The target was a DUF4440 domain-containing protein from Hymenobacter.

Target sequence: MQQQDMAKATACMSKNVRFLVNGEPVMSGRDSVTTYWLKRSFSNTSNLKPTPLQMNSDATMGYGTGYYTYDIKPMANLPKGATGRGSYMIASRKEGAIWQFAYIHLAEDPIKPNK

Starting nanobody (VHH) sequence: EVQLVESGGGVVQPGGSLRLSCAASGFTFDLYNMYWYRQAAGIERELIASIAYFGFTYYVDSVKGRFTISRDNSENTMYLQMNSLRAEDTGLYYCAKDKRTGLFRSPIGRQKNLVWGQGTLVTVSS

Modelled complex:
Amino acid sequence: MQQQDMAKATACMSKNVRFLVNGEPVMSGRDSVTTYWLKRSFSNTSNLKPTPLQMNSDATMGYGTGYYTYDIKPMANLPKGATGRGSYMIASRKEGAIWQFAYIHLAEDPIKPNK
Amino acid sequence: EVQLVESGGGVVQPGGSLRLSCAASGFTFDLYNMYWYRQAAGIERELIASIAYFGFTYYVDSVKGRFTISRDNSENTMYLQMNSLRAEDTGLYYCAKDKRTGLFRSPIGRQKNLVWGQGTLVTVSS
């Protein structure tokens, strides 16, 4: 993930955002999510591509669902890198005049080495 | 078959240093988070440090600034440099591997999701 994408994702998050991924304890707070998951997890990845399936909202809350893929850079024993994928559900809440992500739920598939 | 073989344990005086190694085989080392745990007599195994497959590290407070975890993917090896050792660091040190791949794995890990080595003994004599 490029630095610009990380800055945009951080700016969209509520201070009290909750981040859930299959098999892990919930992570709470924009700073924690940014430090441990976005910055650290995406430091060796690129080409994050969401494919939206459904989006809906009312005046104060909304959600979006879809799939995502990303590329993992080549590594010592993976000269062609690897591919990650999963599905997401993101709930948003309007806080004041600004919409922010309140819950991010990911169902990540096992990472597959590229052949 | 997955194998994790620790080495480098020994007896040192307080304030001394040791470097532990974990040689890994039987899986694509580059894609897995790796962990160091320790177990003192009469106590459950406790996490001390972890390193994500992309290189980011985590340490429990009791070892921050004294221990350094690292990995060399080309050698399929993880390391733990232990400096300023204390009597309470005495214990059996285990290398562990996450059973799962995944970008979004917690640096703390879950013991039920780990594969374990045999351990290497560290004794800090007072």
């Amino acid at each position: 993930m490029q630095q610009q994408d990380m800055a945009k994702a951080t700016a969209c998050m509520s201070k009290n955002v909750r981040f859930l991924v299959n098999g892990e304890p919930v992570m709470s707070g924009r700073d924690s999510v940014t430090t441990y998951w976005l910055k650290r997890s995406f430091s060796n990845t690129s080409n994050l591509k969401p494919t939206p399936l459904q989006m809906n909202s009312d005046a104060t809350m909304g959600y979006g669902t879809g799939y995502y893929t990303y590329d993992i850079k080549p590594m010592a024993n993976l000269p062609k890198g690897a591919t990650g994928r999963g599905s997401y559900m993101i709930a948003s809440r309007k806080e004041g005049a600004i919409w922010q992500f309140a819950y991010i739920h990911l169902a990540e598939d096992p990472i597959k080495p590229n052949k | 078959e997955v194998q994790l073989v620790e080495s480098g344990g020994g007896v040192v005086q307080p304030g001394g240093s040791l470097r532990l190694s974990c040689a890994a085989s039987g899986f694509t080392f580059d894609l897995y988070n790796m962990y160091w745990y320790r177990q003192a007599a009469g106590i459950e195994r406790e996490l001390i440090a972890s390193i994500a497959y992309f290189g980011f590290t985590y340490y429990v407070d009791s070892v921050k600034g004294r221990f350094t975890i690292s990995r060399d993917n080309s050698e399929n090896t993880m390391y733990l440099q232990m400096n300023s050792l204390r009597a309470e660091d005495t214990g059996l040190y285990y290398c562990a591997k996450d059973k799962r791949t995944g970008l979004f794995r917690s640096p703390i890990g879950r013991q039920k999701n780990l594969v374990w080595g045999q351990g290497t003994l560290v004794t800090v004599s007072s």

All the structures and binding effects here are computed estimates that would need confirming at the bench.

## Mutant 1: D30E

The D30E mutant was predicted to bind less tightly than the starting design, which remained the current lead. In CDR1, Asp30 had rested against target Met75 and Asn77, hydrogen bonding to Asn77 and the backbone of Ala76 and Asn77. Glutamate touched Asn77 and Leu78 but gave up those bonds and the Met75 contact. Since the charge was unchanged, a poorer fit against this loop seemed the likely cause.

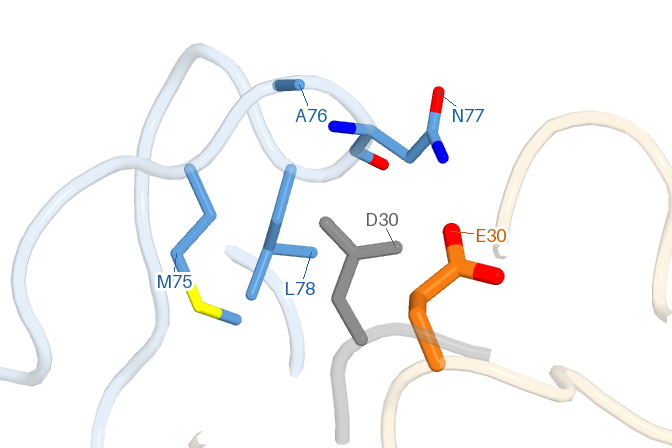
D30E is shown with the old side chain in gray, the new one in orange, and target Met75, Ala76, Asn77 and Leu78 in blue. These views use one predicted model apiece and draw its polar contacts as dashes; the text counts only contacts that most of the models share.

## Mutant 2: R105Q

When R105Q was introduced into the current lead, predicted binding declined. Arg105 in CDR3 had formed a salt bridge with target Glu24 and a hydrogen bond to the backbone of target Asn22. The mutant could not be placed reliably, but neutral glutamine cannot form a salt bridge, which may explain the loss.

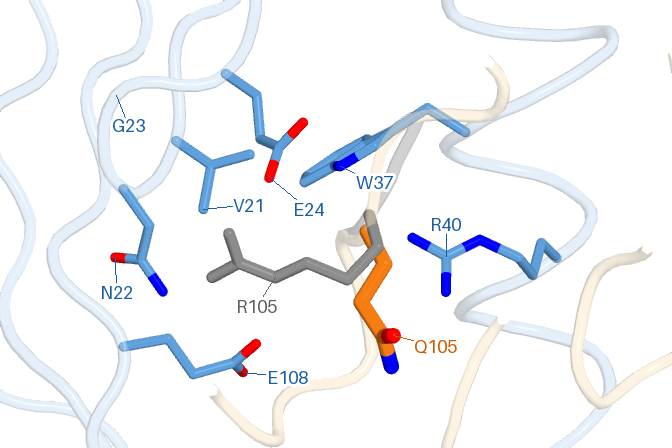
R105Q is shown with target Asn22, Glu24 and Glu108.

## Mutant 3: D30W

Swapping in D30W was predicted to leave the nanobody a much weaker binder. No dependable model emerged to show what replaced the aspartate's contacts with target Met75, Ala76 and Asn77. A rigid indole may simply have been too bulky beside that loop.

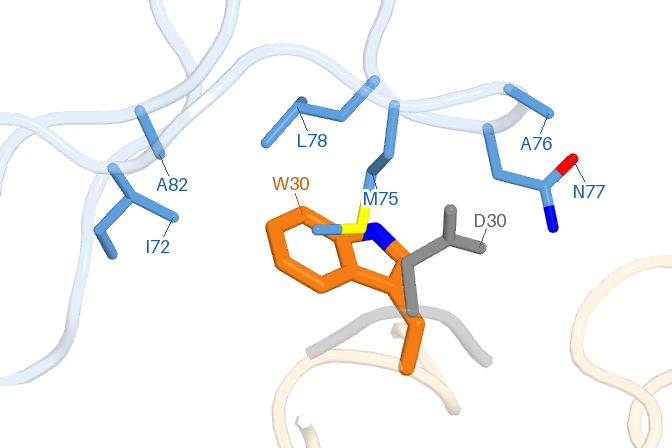
D30W is shown beside target Ile72, Met75, Asn77 and Leu78.

## Mutant 4: L103D

The complex with the L103D mutant was computed to be far weaker than that of the current lead. Leu103 in CDR3 had nestled among target Ser41, Phe42, Thr45 and Tyr70, while its backbone hydrogen bonded to Ser41 and Glu108. The new arrangement was uncertain, but burying a carboxylate beside aromatic rings and near Glu108 would probably be costly.

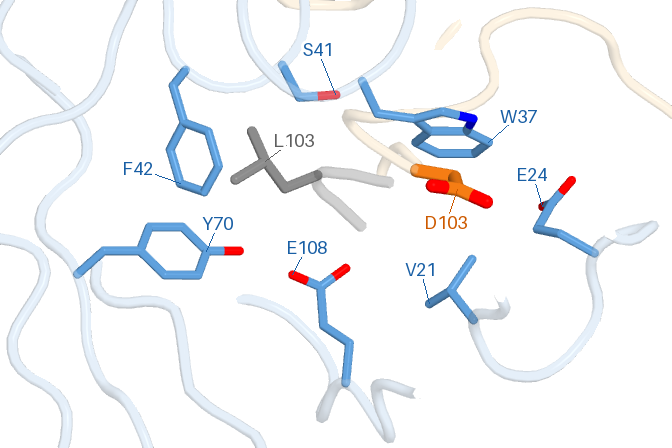
L103D is laid onto the earlier design's pose, with target Ser41, Phe42, Tyr70 and Glu108.

## Mutant 5: F54G+P107F

With F54G+P107F, predicted binding improved, and this mutant became the current lead. Phe54 in CDR2 had lain against target Arg40, Ser41 and Asn44, whereas Gly54 hydrogen bonded through its backbone to target Ser43. In CDR3, Pro107 had touched target Tyr36, while Phe107 leaned on Arg40.

Glycine may have let CDR2 settle closer, and an aromatic ring can stack well on arginine. Neither mutation was tested alone, so the credit belongs to the pair.

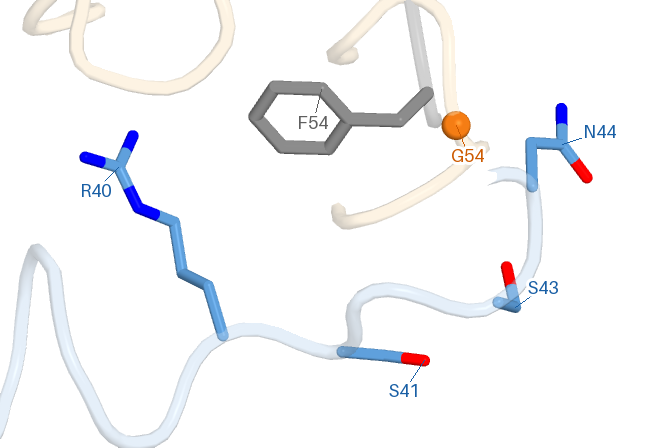
F54G is shown with target Arg40, Ser41, Ser43 and Asn44.

## Mutant 6: Y58F+T101V

Y58F+T101V was expected to make a much weaker binder and was not kept. Tyr58 in CDR2 had only grazed target Tyr36, while Thr101 in CDR3 had touched target Ile111 and hydrogen bonded to its backbone. Valine has threonine's shape without the hydroxyl, so losing that bond was a plausible cause. With paired mutations and no trustworthy structure, that remained a guess.

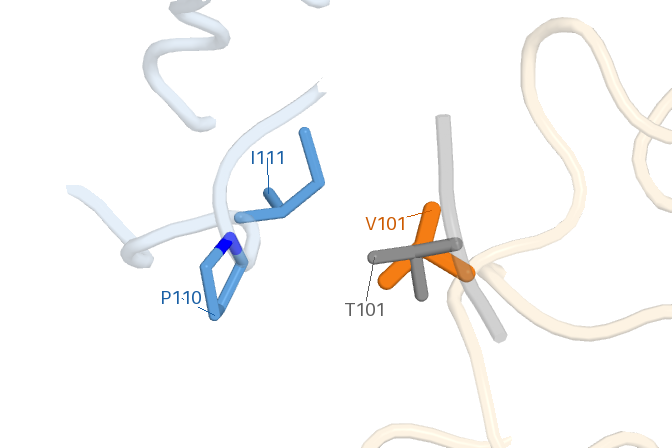
T101V is shown next to target Pro110 and Ile111.

## Mutant 7: Y53W+N113H

The Y53W+N113H mutant was predicted to bind about as tightly as the current lead and was not carried forward. Tyr53 in CDR2 had touched target Ile72 and bonded through its backbone to Asn44; tryptophan spread across Asn44, Thr45, Ile72 and Met75. In CDR3, His113 hydrogen bonded to the backbone of target Gly23, which Asn113 had hardly reached. Losses elsewhere, including the salt bridge from binder Arg100 to target Glu24, may have offset these gains.

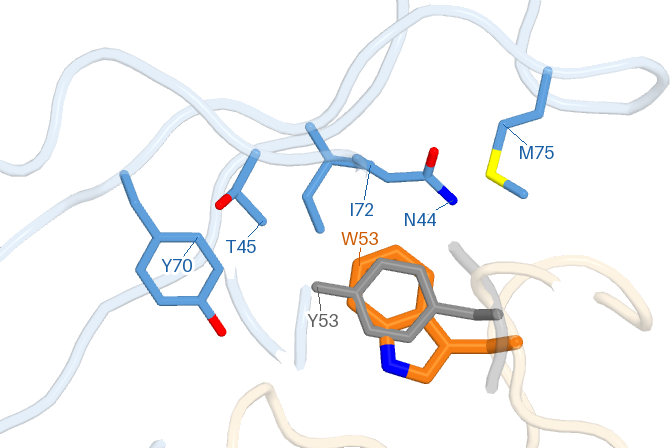
Y53W is shown among target Asn44, Thr45, Ile72 and Met75.

## Mutant 8: F104Y

When F104Y went into the current lead, predicted binding fell sharply. Phe104 in CDR3 had occupied a largely hydrophobic pocket formed by target Phe19, Val21, Trp37, Tyr68, Leu106 and Glu108. The mutant's placement was unresolved, but tyrosine adds only a hydroxyl, so the pocket probably lacked either room or a bonding partner for it.

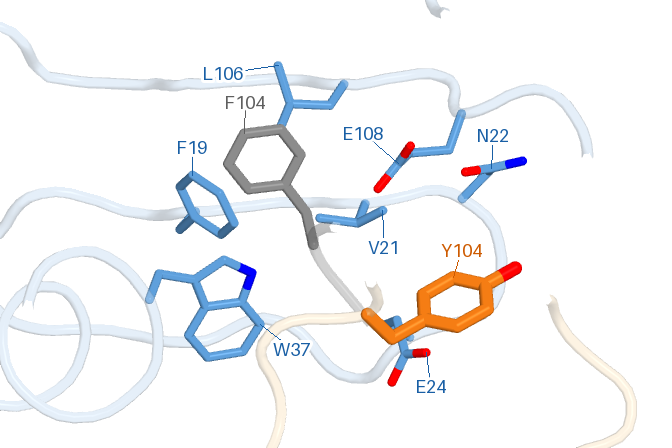
F104Y is overlaid on the earlier design's pose, with target Phe19, Val21, Trp37 and Leu106.

## Mutant 9: D30M

Swapping in D30M left a roughly equal predicted binder, so the current lead kept Asp30. Methionine lost the hydrogen bonds to target Ala76 and Asn77 but lay along Met75, Asn77 and Leu78. This suggested that the aspartate's bonds were dispensable, and that a flexible nonpolar chain still touching Met75 could serve as well.

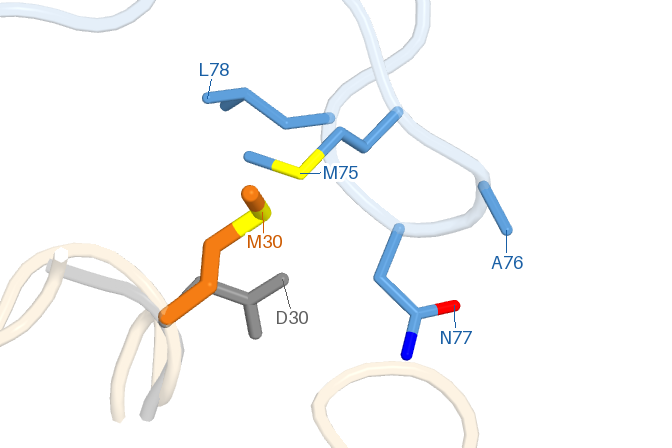
D30M is shown alongside target Met75, Ala76, Asn77 and Leu78.

## Mutant 10: R100I

The R100I complex was modelled as less tight than that of the current lead. Arg100 in CDR3 had formed a salt bridge with target Glu24 and hydrogen bonds to the backbone of Asn22 and Gly23. Isoleucine, shorter and uncharged, made no lasting contact, and binder Arg105 also lost its bonds to Asn22. The polar network on this loop apparently depended on both arginines.

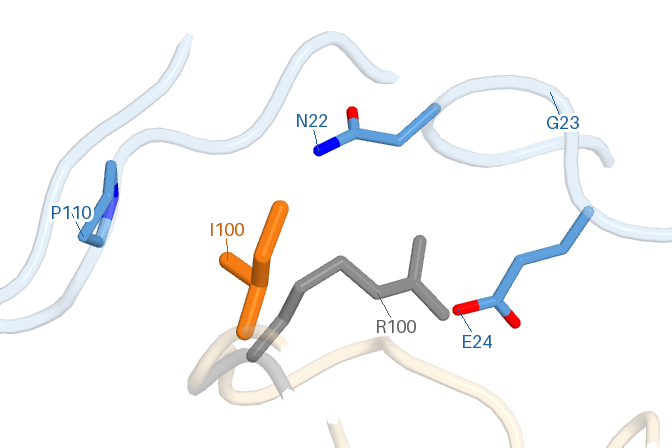
R100I is shown with target Asn22, Gly23 and Glu24.

## Mutant 11: S106L

Introducing S106L improved predicted binding, and it joined F54G+P107F in the current lead. Ser106 in CDR3 had only brushed target Glu24 and Arg40, whereas leucine settled against Glu24, Met27 and Tyr36. The larger nonpolar side chain probably covered surface that serine had left unused.

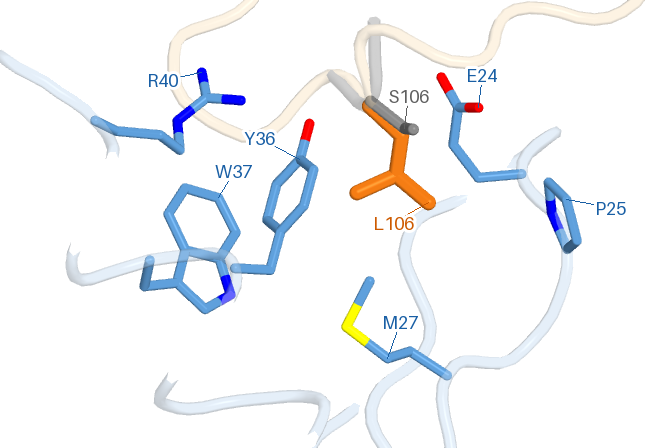
S106L is shown among target Glu24, Met27, Tyr36 and Trp37.

## Mutant 12: F104L+F107W

Swapping in F104L+F107W was predicted to weaken the binder greatly. Leu104 still touched target Val21, Trp37 and Glu108 and added Phe42, but no longer reached Tyr68 or Leu106. Binder Trp107 sat on target Tyr36, whereas Phe107 had used Arg40. An incompletely filled pocket was a reasonable explanation, although the tryptophan could also have contributed.

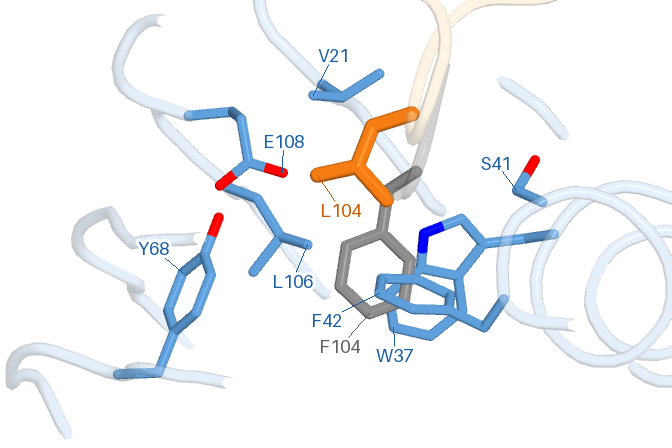
F104L is shown with target Val21, Trp37, Phe42, Tyr68 and Leu106.

## Mutant 13: R110Y

The R110Y mutant was computed to bind far less tightly than the current lead. Both arginine and tyrosine at this CDR3 position rested on target Pro25, so the local contact did not explain the drop. Binder Tyr53, Phe104 and Arg105 each lost some contact with the target, hinting at a wider shift in the interface.

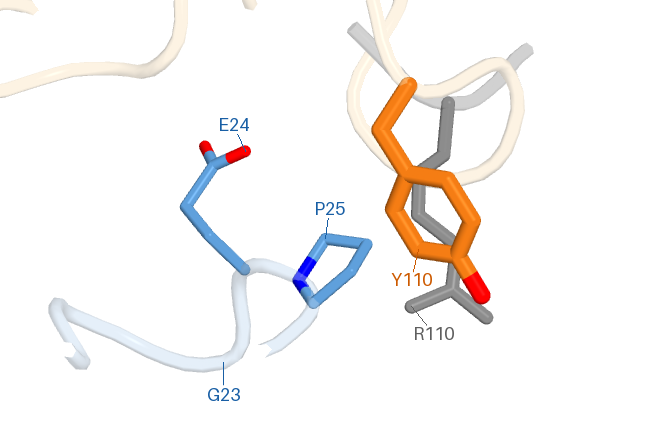
R110Y is shown beside target Gly23, Glu24 and Pro25.

## Mutant 14: F56Q

When F56Q was introduced, predicted binding declined steeply. Phe56 in CDR2 had lain against target Lys39 and Arg40, while glutamine scarcely reached Arg40. Hydrogen bonds from binder Tyr53 to target Thr45 and from binder Thr101 to target Ile111 also disappeared. A flat ring probably covered the long basic side chains better than a flexible amide could.

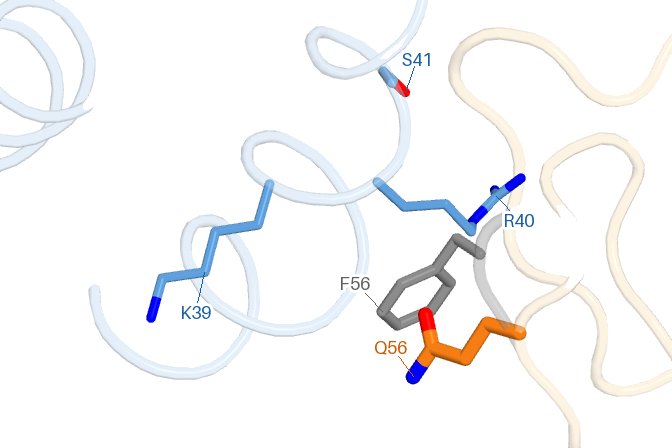
F56Q is shown with target Lys39, Arg40 and Ser41.

## Mutant 15: D30A

D30A made the nanobody a stronger predicted binder and was added to the current lead. Alanine kept the contact with target Met75 and dropped the hydrogen bonds to Ala76 and Asn77. Meanwhile, binder Leu31 reached target Pro113, and binder Ala52 and Tyr53 met target Phe42. The small side chain may have let its neighbours seat better, and the aspartate's bonds may never have repaid the cost of stripping water from its charge.

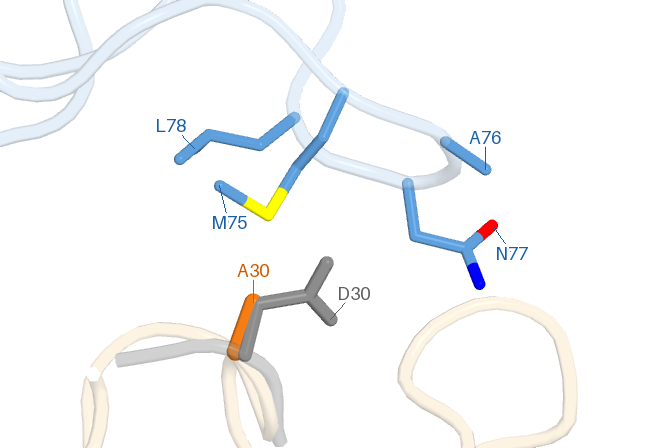
D30A is shown next to target Met75, Ala76, Asn77 and Leu78.

## Mutant 16: G102I+F107L

The G102I+F107L complex was predicted to be far weaker than that of the current lead. Gly102 in CDR3 had sat just within reach of target Tyr70, Glu108 and Ile111, and binder Phe107 had covered target Arg40. Isoleucine may have crowded the loop, or leucine may have replaced the ring poorly. No reliable structure was available to help separate the two.

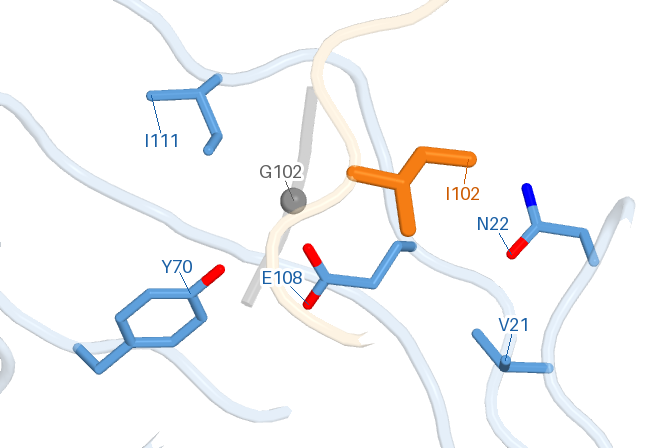
G102I is shown with target Tyr70, Glu108 and Ile111.

## Mutant 17: R105S

Putting R105S into the current lead sharply reduced predicted binding. Binder Arg105 had hydrogen bonded to target Asn22, paired with Glu24 and lain against Glu108. The serine mutant's binding geometry was uncertain. Together with R105Q, it suggested that this acidic patch favored both positive charge and reach.

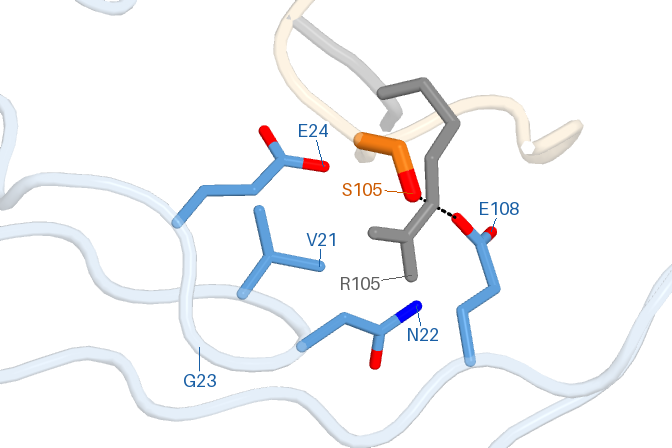
R105S is shown near target Asn22, Glu24 and Glu108.

## Mutant 18: G102S

Swapping in G102S was expected to leave a much weaker binder, so glycine stayed. Serine gained a hydrogen bond to target Glu108, which glycine had only skimmed. However, binder Ala52 and Tyr53 lost contact with target Phe42, and Tyr53 lost its backbone bond to target Asn44. Even a small side chain may have disturbed a loop shape that suited glycine.

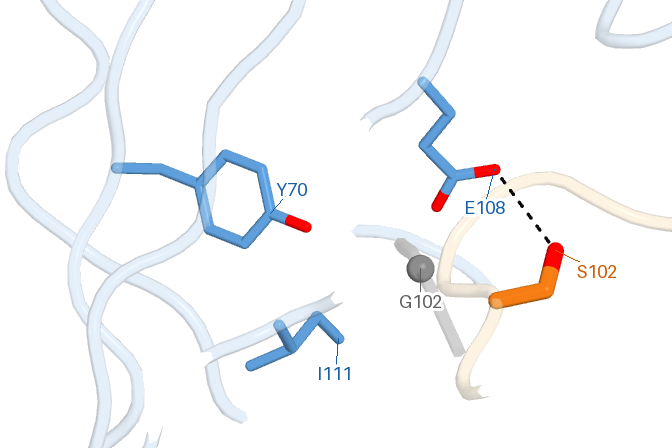
G102S is shown beside target Tyr70, Glu108 and Ile111.

## The final design and what the predictions favored

The best design overall was mutant 15, carrying D30A+F54G+S106L+P107F, and it was predicted to bind far better than the start.

Final sequence: EVQLVESGGGVVQPGGSLRLSCAASGFTFALYNMYWYRQAAGIERELIASIAYGGFTYYVDSVKGRFTISRDNSENTMYLQMNSLRAEDTGLYYCAKDKRTGLFRLFIGRQKNLVWGQGTLVTVSS

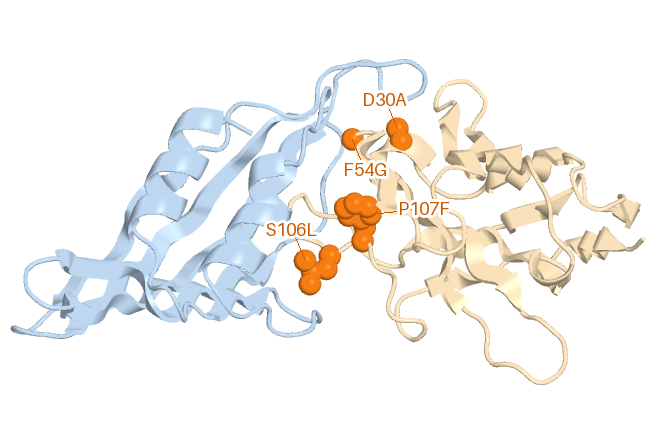
The whole final complex is shown with the target in pale blue, the binder in pale orange, and side chains that differ from the start as orange spheres.

The predictions favored a binder with a hydrophobic centre in CDR3. In the confidently modelled final interface, binder Leu103 sat against target Phe42, Leu48 and Tyr70, and binder Phe104 filled the pocket around target Val21, Trp37, Tyr68 and Leu106. The binder's own Leu106 extended this patch over target Pro25 and Met27. Beside it, long cationic side chains were preferred at binder positions 100 and 105, both paired with target Glu24. Binder Arg110 also mattered, for less clear reasons.

Around that centre, the favored design placed aromatic rings at positions 56 and 107 against target Arg40, with small residues at 30, 54 and 102. The benefit of Gly54 and Phe107 was established only as a pair. Binder Leu31, Tyr53 and Thr101 covered the surface around target Ile111.

The predictions argued against a charge at binder position 103, a hydroxyl on the ring at 104, a polar replacement for Phe56, glutamate or tryptophan at 30, a side chain at 102, and removing any of those CDR3 arginines. Fit appeared to matter more than simply adding hydrogen bonds: Ser102 gained one and predicted binding fell, while Ala30 gave up the aspartate's and predicted binding rose.